The target is a DNA-binding MarR family transcriptional regulator.

Target sequence: MTRPDPGLAHGWCALTALHGRIEAHVERALQAEHELSVREFSVLDVLSDQHDGDGGHFRMNQLADAVVLSQSATTRLVTRLEDRGLLSRYLCPTDRRGIYTNVTPDGLALLERARPTNDRALAEALDSAERRPELAPLVTAVRRLPRPEKPEEPERPQG

Starting minibinder sequence: SPSPRAREIERQIDRLDHKYDFLLRIADRIIPDPEERARQVRILRIQGRAQLAVLEEKLAREER

Predicted complex (target, then binder):
Amino acid sequence: MTRPDPGLAHGWCALTALHGRIEAHVERALQAEHELSVREFSVLDVLSDQHDGDGGHFRMNQLADAVVLSQSATTRLVTRLEDRGLLSRYLCPTDRRGIYTNVTPDGLALLERARPTNDRALAEALDSAERRPELAPLVTAVRRLPRPEKPEEPERPQG
Amino acid sequence: SPSPRAREIERQIDRLDHKYDFLLRIADRIIPDPEERARQVRILRIQGRAQLAVLEEKLAREER
């Protein structure tokens, strides 16, 4: 039997702590200002990209994967957002076994109002975590991660 | 129709679900030693089930 690498175990604990600090702080801010959970914000945010992009729509299992939840939790969350008028479900005309969701105009409006709160709370959480020596290297890494490139029309060759 | 307390417990369940799903995915991707990875996965699953069971019981009592 092998013992865990002490450096790896320490780093794993630090990663777990950073994630928890960010999530708790963002949750408090979204709840206080918008009565919105961090998971609800994530669902609206992910689904708004499909709406804006006019591309493919998330099936429930794809949405669950994108927001990092089980399918049962995702379904429950989508249902609550539908009950609030923030999402609506539909059947895809070309895949009648798929049930898809779209963000309603009210949902997009709420997302737009909540995004500054989310962004501020995230920045505050990272600033706070950066002041802790055990978390600072991870915060530096998070700040340097490249933004995922959205699929846009390829830039035309210019020379 | 869920009470404000029931909605709060539901939000706690959602956060717990996300926390452990996130940690399980990260453990699978970044812990290279198979024995340490298996150990961490087992701990996460046990902790997640225990904490979820507590919250689910609280929710059930609130909905009675």

All structures and binding effects described here were predicted by computation, and none was measured in an experiment.

The first step, R25F, replaced an arginine in the binder's first helix that lay against target V68 and held target D65 through a salt bridge and a backbone hydrogen bond. The substitution was predicted to diminish binding. The variant could not be placed reliably, perhaps because a rigid ring fitted poorly where a flexible chain had been.

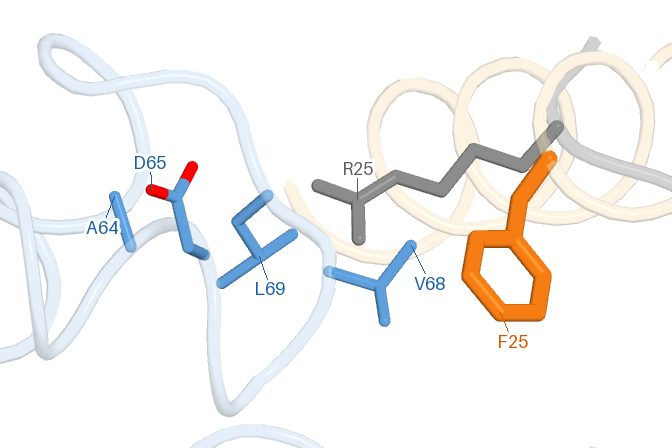
R25F near target D65 and V68, with the old side chain in gray, the new one in orange and target residues in blue. Only one of the repeated predictions is pictured each time, with dashes for its possible hydrogen bonds; a bond that most other predictions lack is treated as absent in the text.

R25L exchanged the same arginine, with its links to D65 and V68, for leucine. Predicted binding was essentially unchanged, so the starting design remained the current lead. Leucine made no lasting contact, while binder R11 gained a salt bridge with target E27. The bonds to D65 were apparently dispensable, or offset by this new pairing.

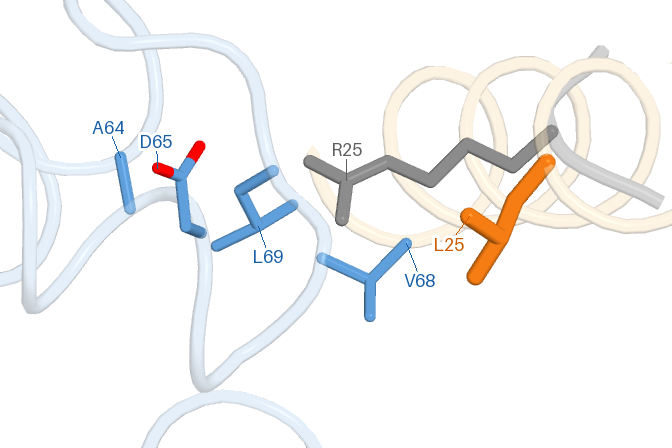
R25L beside target D65 and V68.

Next, I31Q altered a binder loop residue that rested on target W12. This was predicted to diminish binding sharply. No dependable binding arrangement emerged, suggesting that a polar amide was a poor replacement for hydrocarbon beside the tryptophan.

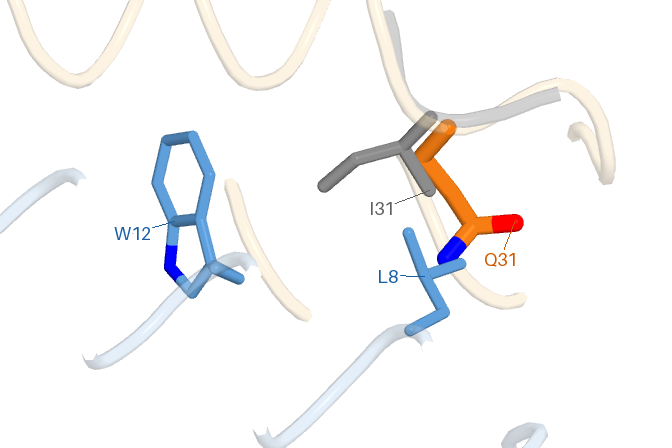
I31Q overlaid on the earlier design's pose, with target L8 and W12.

In the binder's second helix, Q40K replaced a glutamine that hydrogen-bonded to target W12. The substitution was predicted to boost binding and became part of the current lead. Lysine lay against W12 without the hydrogen bond. Its long chain and positive charge may both have suited the electron-rich indole ring.

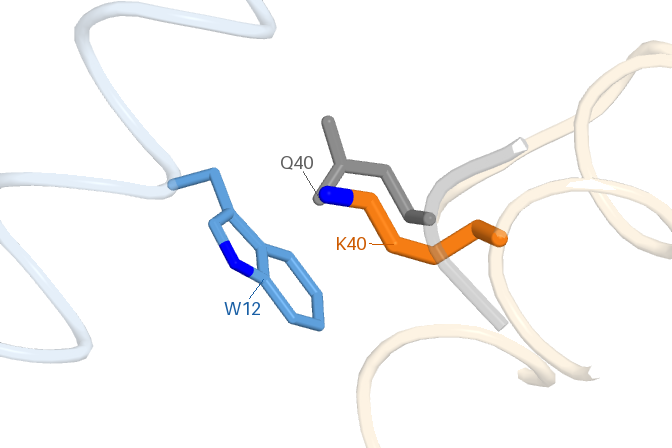
Q40K next to target W12.

H18D changed a first-helix histidine that hydrogen-bonded to target H19, R39 and the V68 backbone, and also pressed against R39 and V68. Predicted binding was greatly diminished, and the binder's placement became uncertain. Although aspartate can pair with arginine, it probably lacked the reach and hydrogen-bond donor needed to maintain this network.

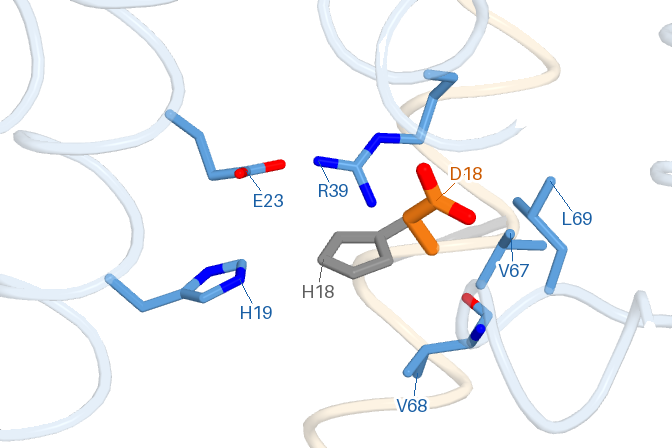
H18D superimposed on the earlier design's pose, among target H19, R39 and V68.

The following step, A27V, enlarged a binder alanine that touched target W12. Valine was predicted to diminish binding. It still met W12, so the contacts alone did not explain the result. Its branched side chain may have crowded the ring or suited the helix less well.

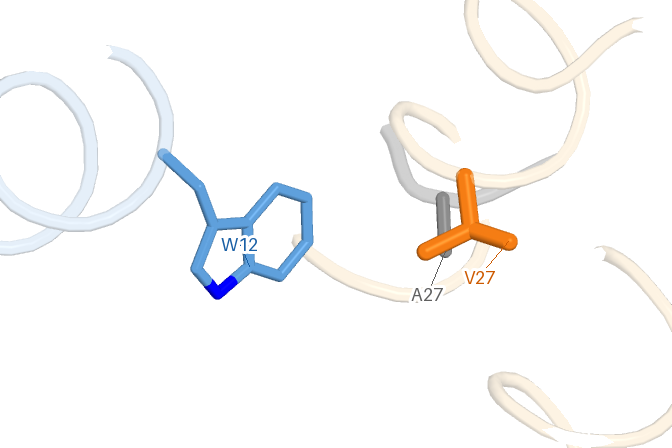
A27V alongside target W12.

Binder L44 also leaned on target W12, from the second helix, and L44F made it aromatic. Binding was diminished in the prediction. Phenylalanine kept the W12 contact and binder R11 gained a salt bridge with target E27, so no lost interaction accounted for the decline. Leucine's shape may simply have fitted better.

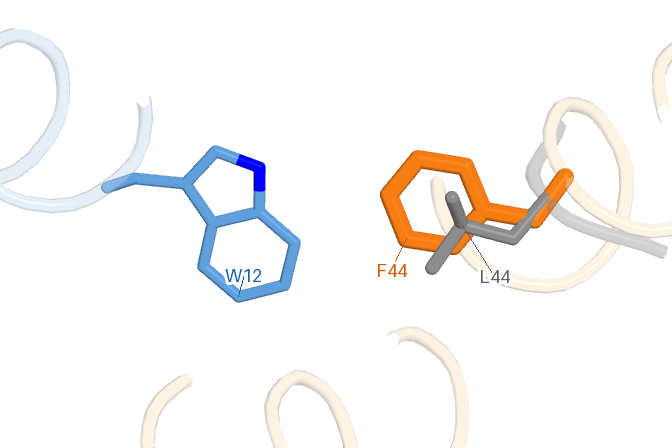
L44F with target W12.

D21M replaced a first-helix aspartate lying against target V68 and L69. Methionine was predicted to boost binding, and it joined K40 in the current lead. It retained both neighbours and also reached target S70. A flexible, nonpolar chain probably matched these hydrophobic loop residues better than a carboxylate, which is costly to shield from water.

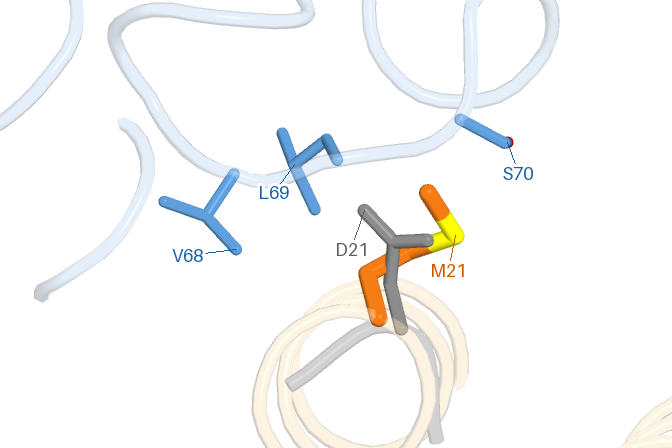
D21M by target V68, L69 and S70.

One helical turn away, D17S shortened a binder aspartate that touched target L69 and A73 and hydrogen-bonded to both the backbone and side chain of S70. The change was predicted to diminish binding severely. The binder adopted a different pose, with serine touching L69 and hydrogen-bonding to target R39 and the V67 backbone. The lost bonds to S70 had likely helped fix the original orientation.

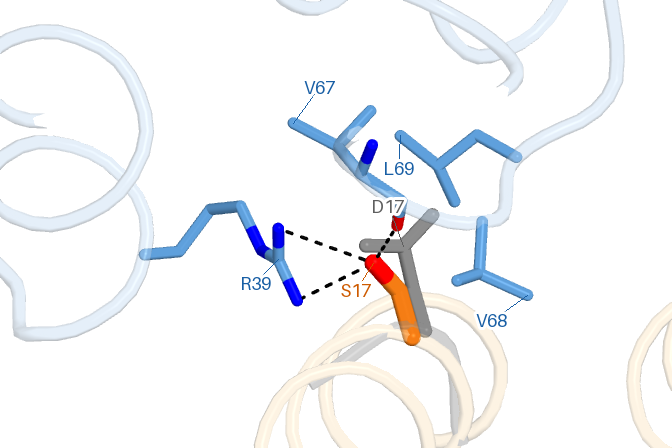
D17S with the old binder laid onto the new pose, near target R39, V67 and L69.

K40M revisited the binder lysine resting on target W12. This step diminished predicted binding, and methionine only grazed the ring. Since both glutamine and methionine fared worse than lysine, the positive charge plausibly mattered more than a long side chain alone.

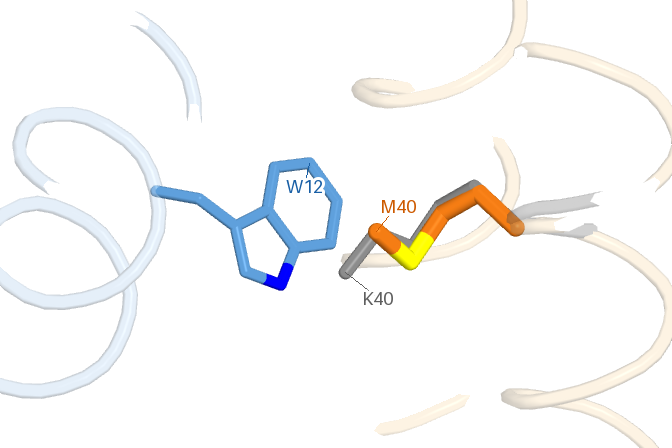
K40M beside target W12.

D17E kept the charge of the binder aspartate that gripped target S70 but added a methylene group. Predicted binding fell steeply, and no trustworthy pose was found. Charge alone seemed insufficient: the carboxylate probably had to sit at a precise distance from the helix.

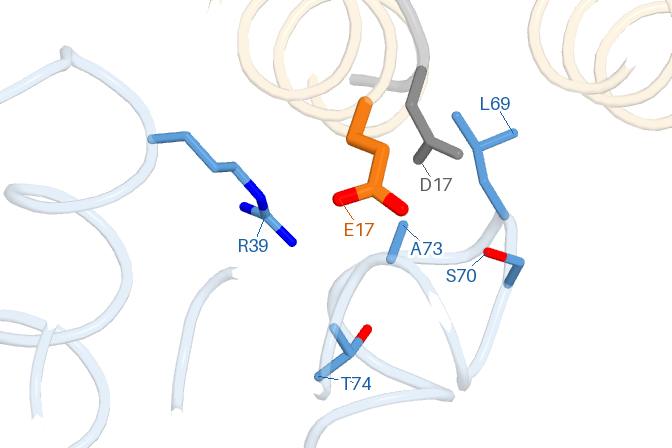
D17E among target L69, S70 and A73.

D17W put a large aromatic group in place of that same aspartate, next to target L69, S70 and A73. It too was predicted to diminish binding greatly, leaving the complex poorly defined. With smaller, longer and bulkier replacements all faring badly, aspartate's particular fit to S70 was the likeliest explanation.

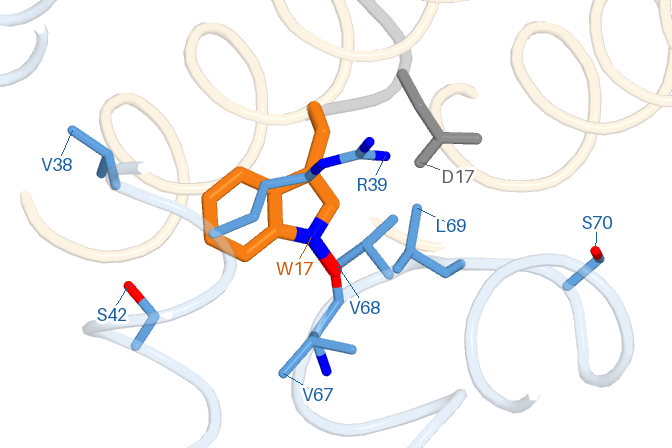
D17W near target R39, V68, L69 and S70.

A27L placed leucine at the binder alanine adjoining target W12. The prediction was for diminished binding. Leucine touched W12, but binder K40 and L44 lost their hold on it, and binder I31 parted from target L8. Together with A27V, this suggested that a small residue here let its neighbours close around the tryptophan.

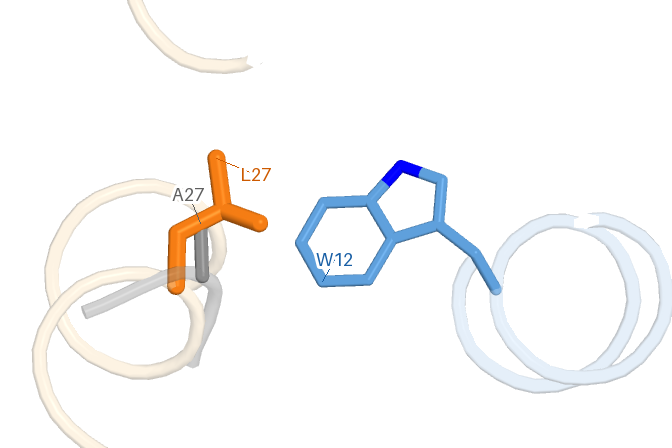
A27L next to target W12.

F22H swapped the binder phenylalanine lying against target H19 for a smaller, more polar ring. Histidine was predicted to diminish binding by a wide margin. It no longer met H19 and merely brushed target V68, implying that this spot needed phenylalanine's broader hydrophobic face.

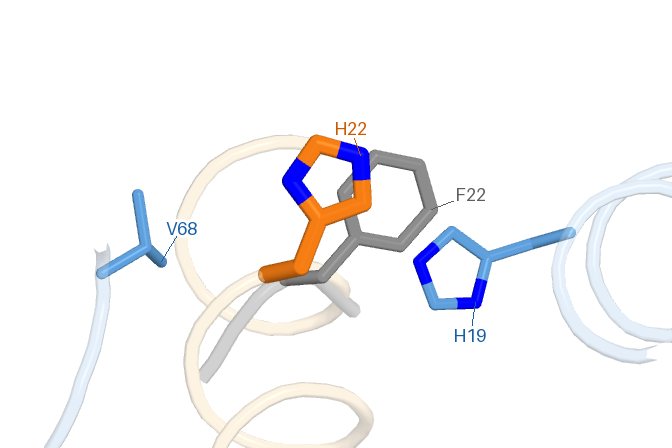
F22H with target H19 and V68.

E36P introduced proline early in the binder's second helix, where glutamate made only glancing contact with target D5 and L8. Predicted binding held about level, and the current lead was retained. Proline had no consistent target partner, and binder I31 lost its contact with L8. The position probably contributed little, and helices often tolerate proline near their start.

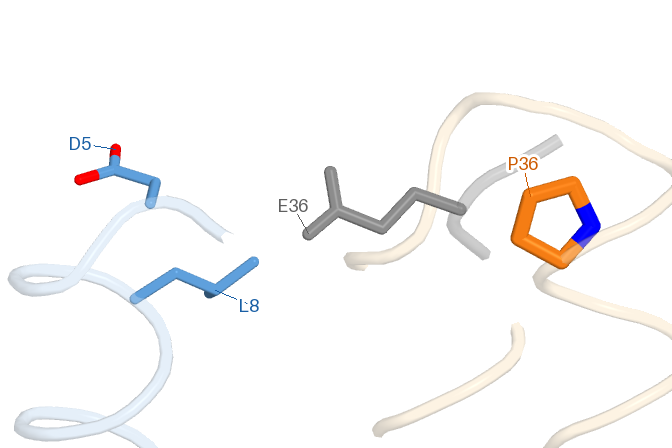
E36P near target D5 and L8.

D14E lengthened a first-helix aspartate that touched target R39 and formed a salt bridge with target R80. The substitution made no appreciable difference to predicted binding and was not carried forward. Glutamate kept both contacts and hydrogen-bonded to target S37, but approached the like-charged target E40. Elsewhere, binder H18 gained packing against target H19, while binder E10 and R11 lost contact with R80 and S37, respectively. These gains and losses may have cancelled out.

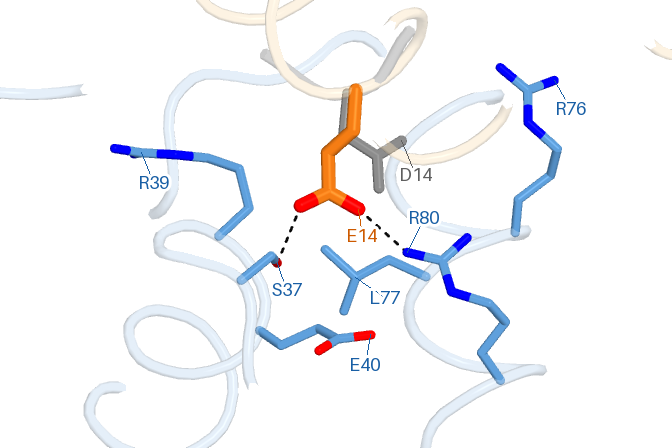
D14E among target S37, R39, E40 and R80.

The best design overall combined Q40K and D21M. Together they were predicted to boost binding greatly over the start, with a confidently modelled interface.

Final minibinder sequence: SPSPRAREIERQIDRLDHKYMFLLRIADRIIPDPEERARKVRILRIQGRAQLAVLEEKLAREER

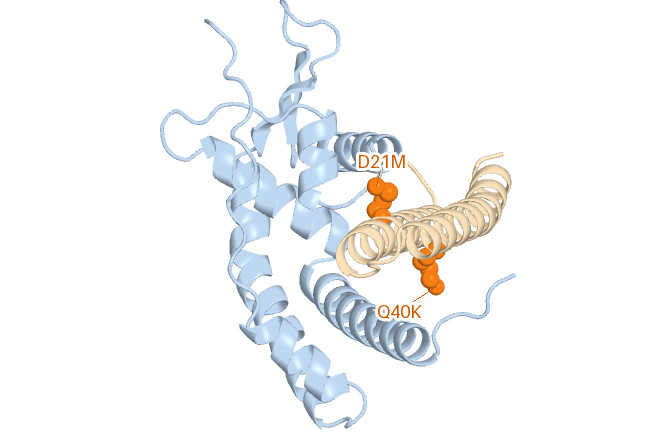
The whole final complex, with the target in pale blue, the binder in pale orange and the D21M and Q40K side chains as orange spheres.

Against this target, the predictions favored a first helix with precisely fitted anchors: aspartate at binder position 17 for target S70, histidine at 18 for target H19, R39 and V68, and phenylalanine at 22 for H19. Every replacement tried at these positions was very costly. Nonpolar methionine at 21 was preferred to aspartate beside target V68 and L69, while either acid at 14 served to pair with target R80.

Around target W12, the predictions favored a small alanine at binder position 27, a positively charged lysine at 40 and leucine at 44, with binder L23 and I30 completing the cluster and hydrophobic I31 reaching target L8. They argued against extra bulk at 27, phenylalanine at 25 or 44, and a polar amide at 31. There was more freedom where contacts appeared dispensable, with leucine tolerated at 25 and proline at 36.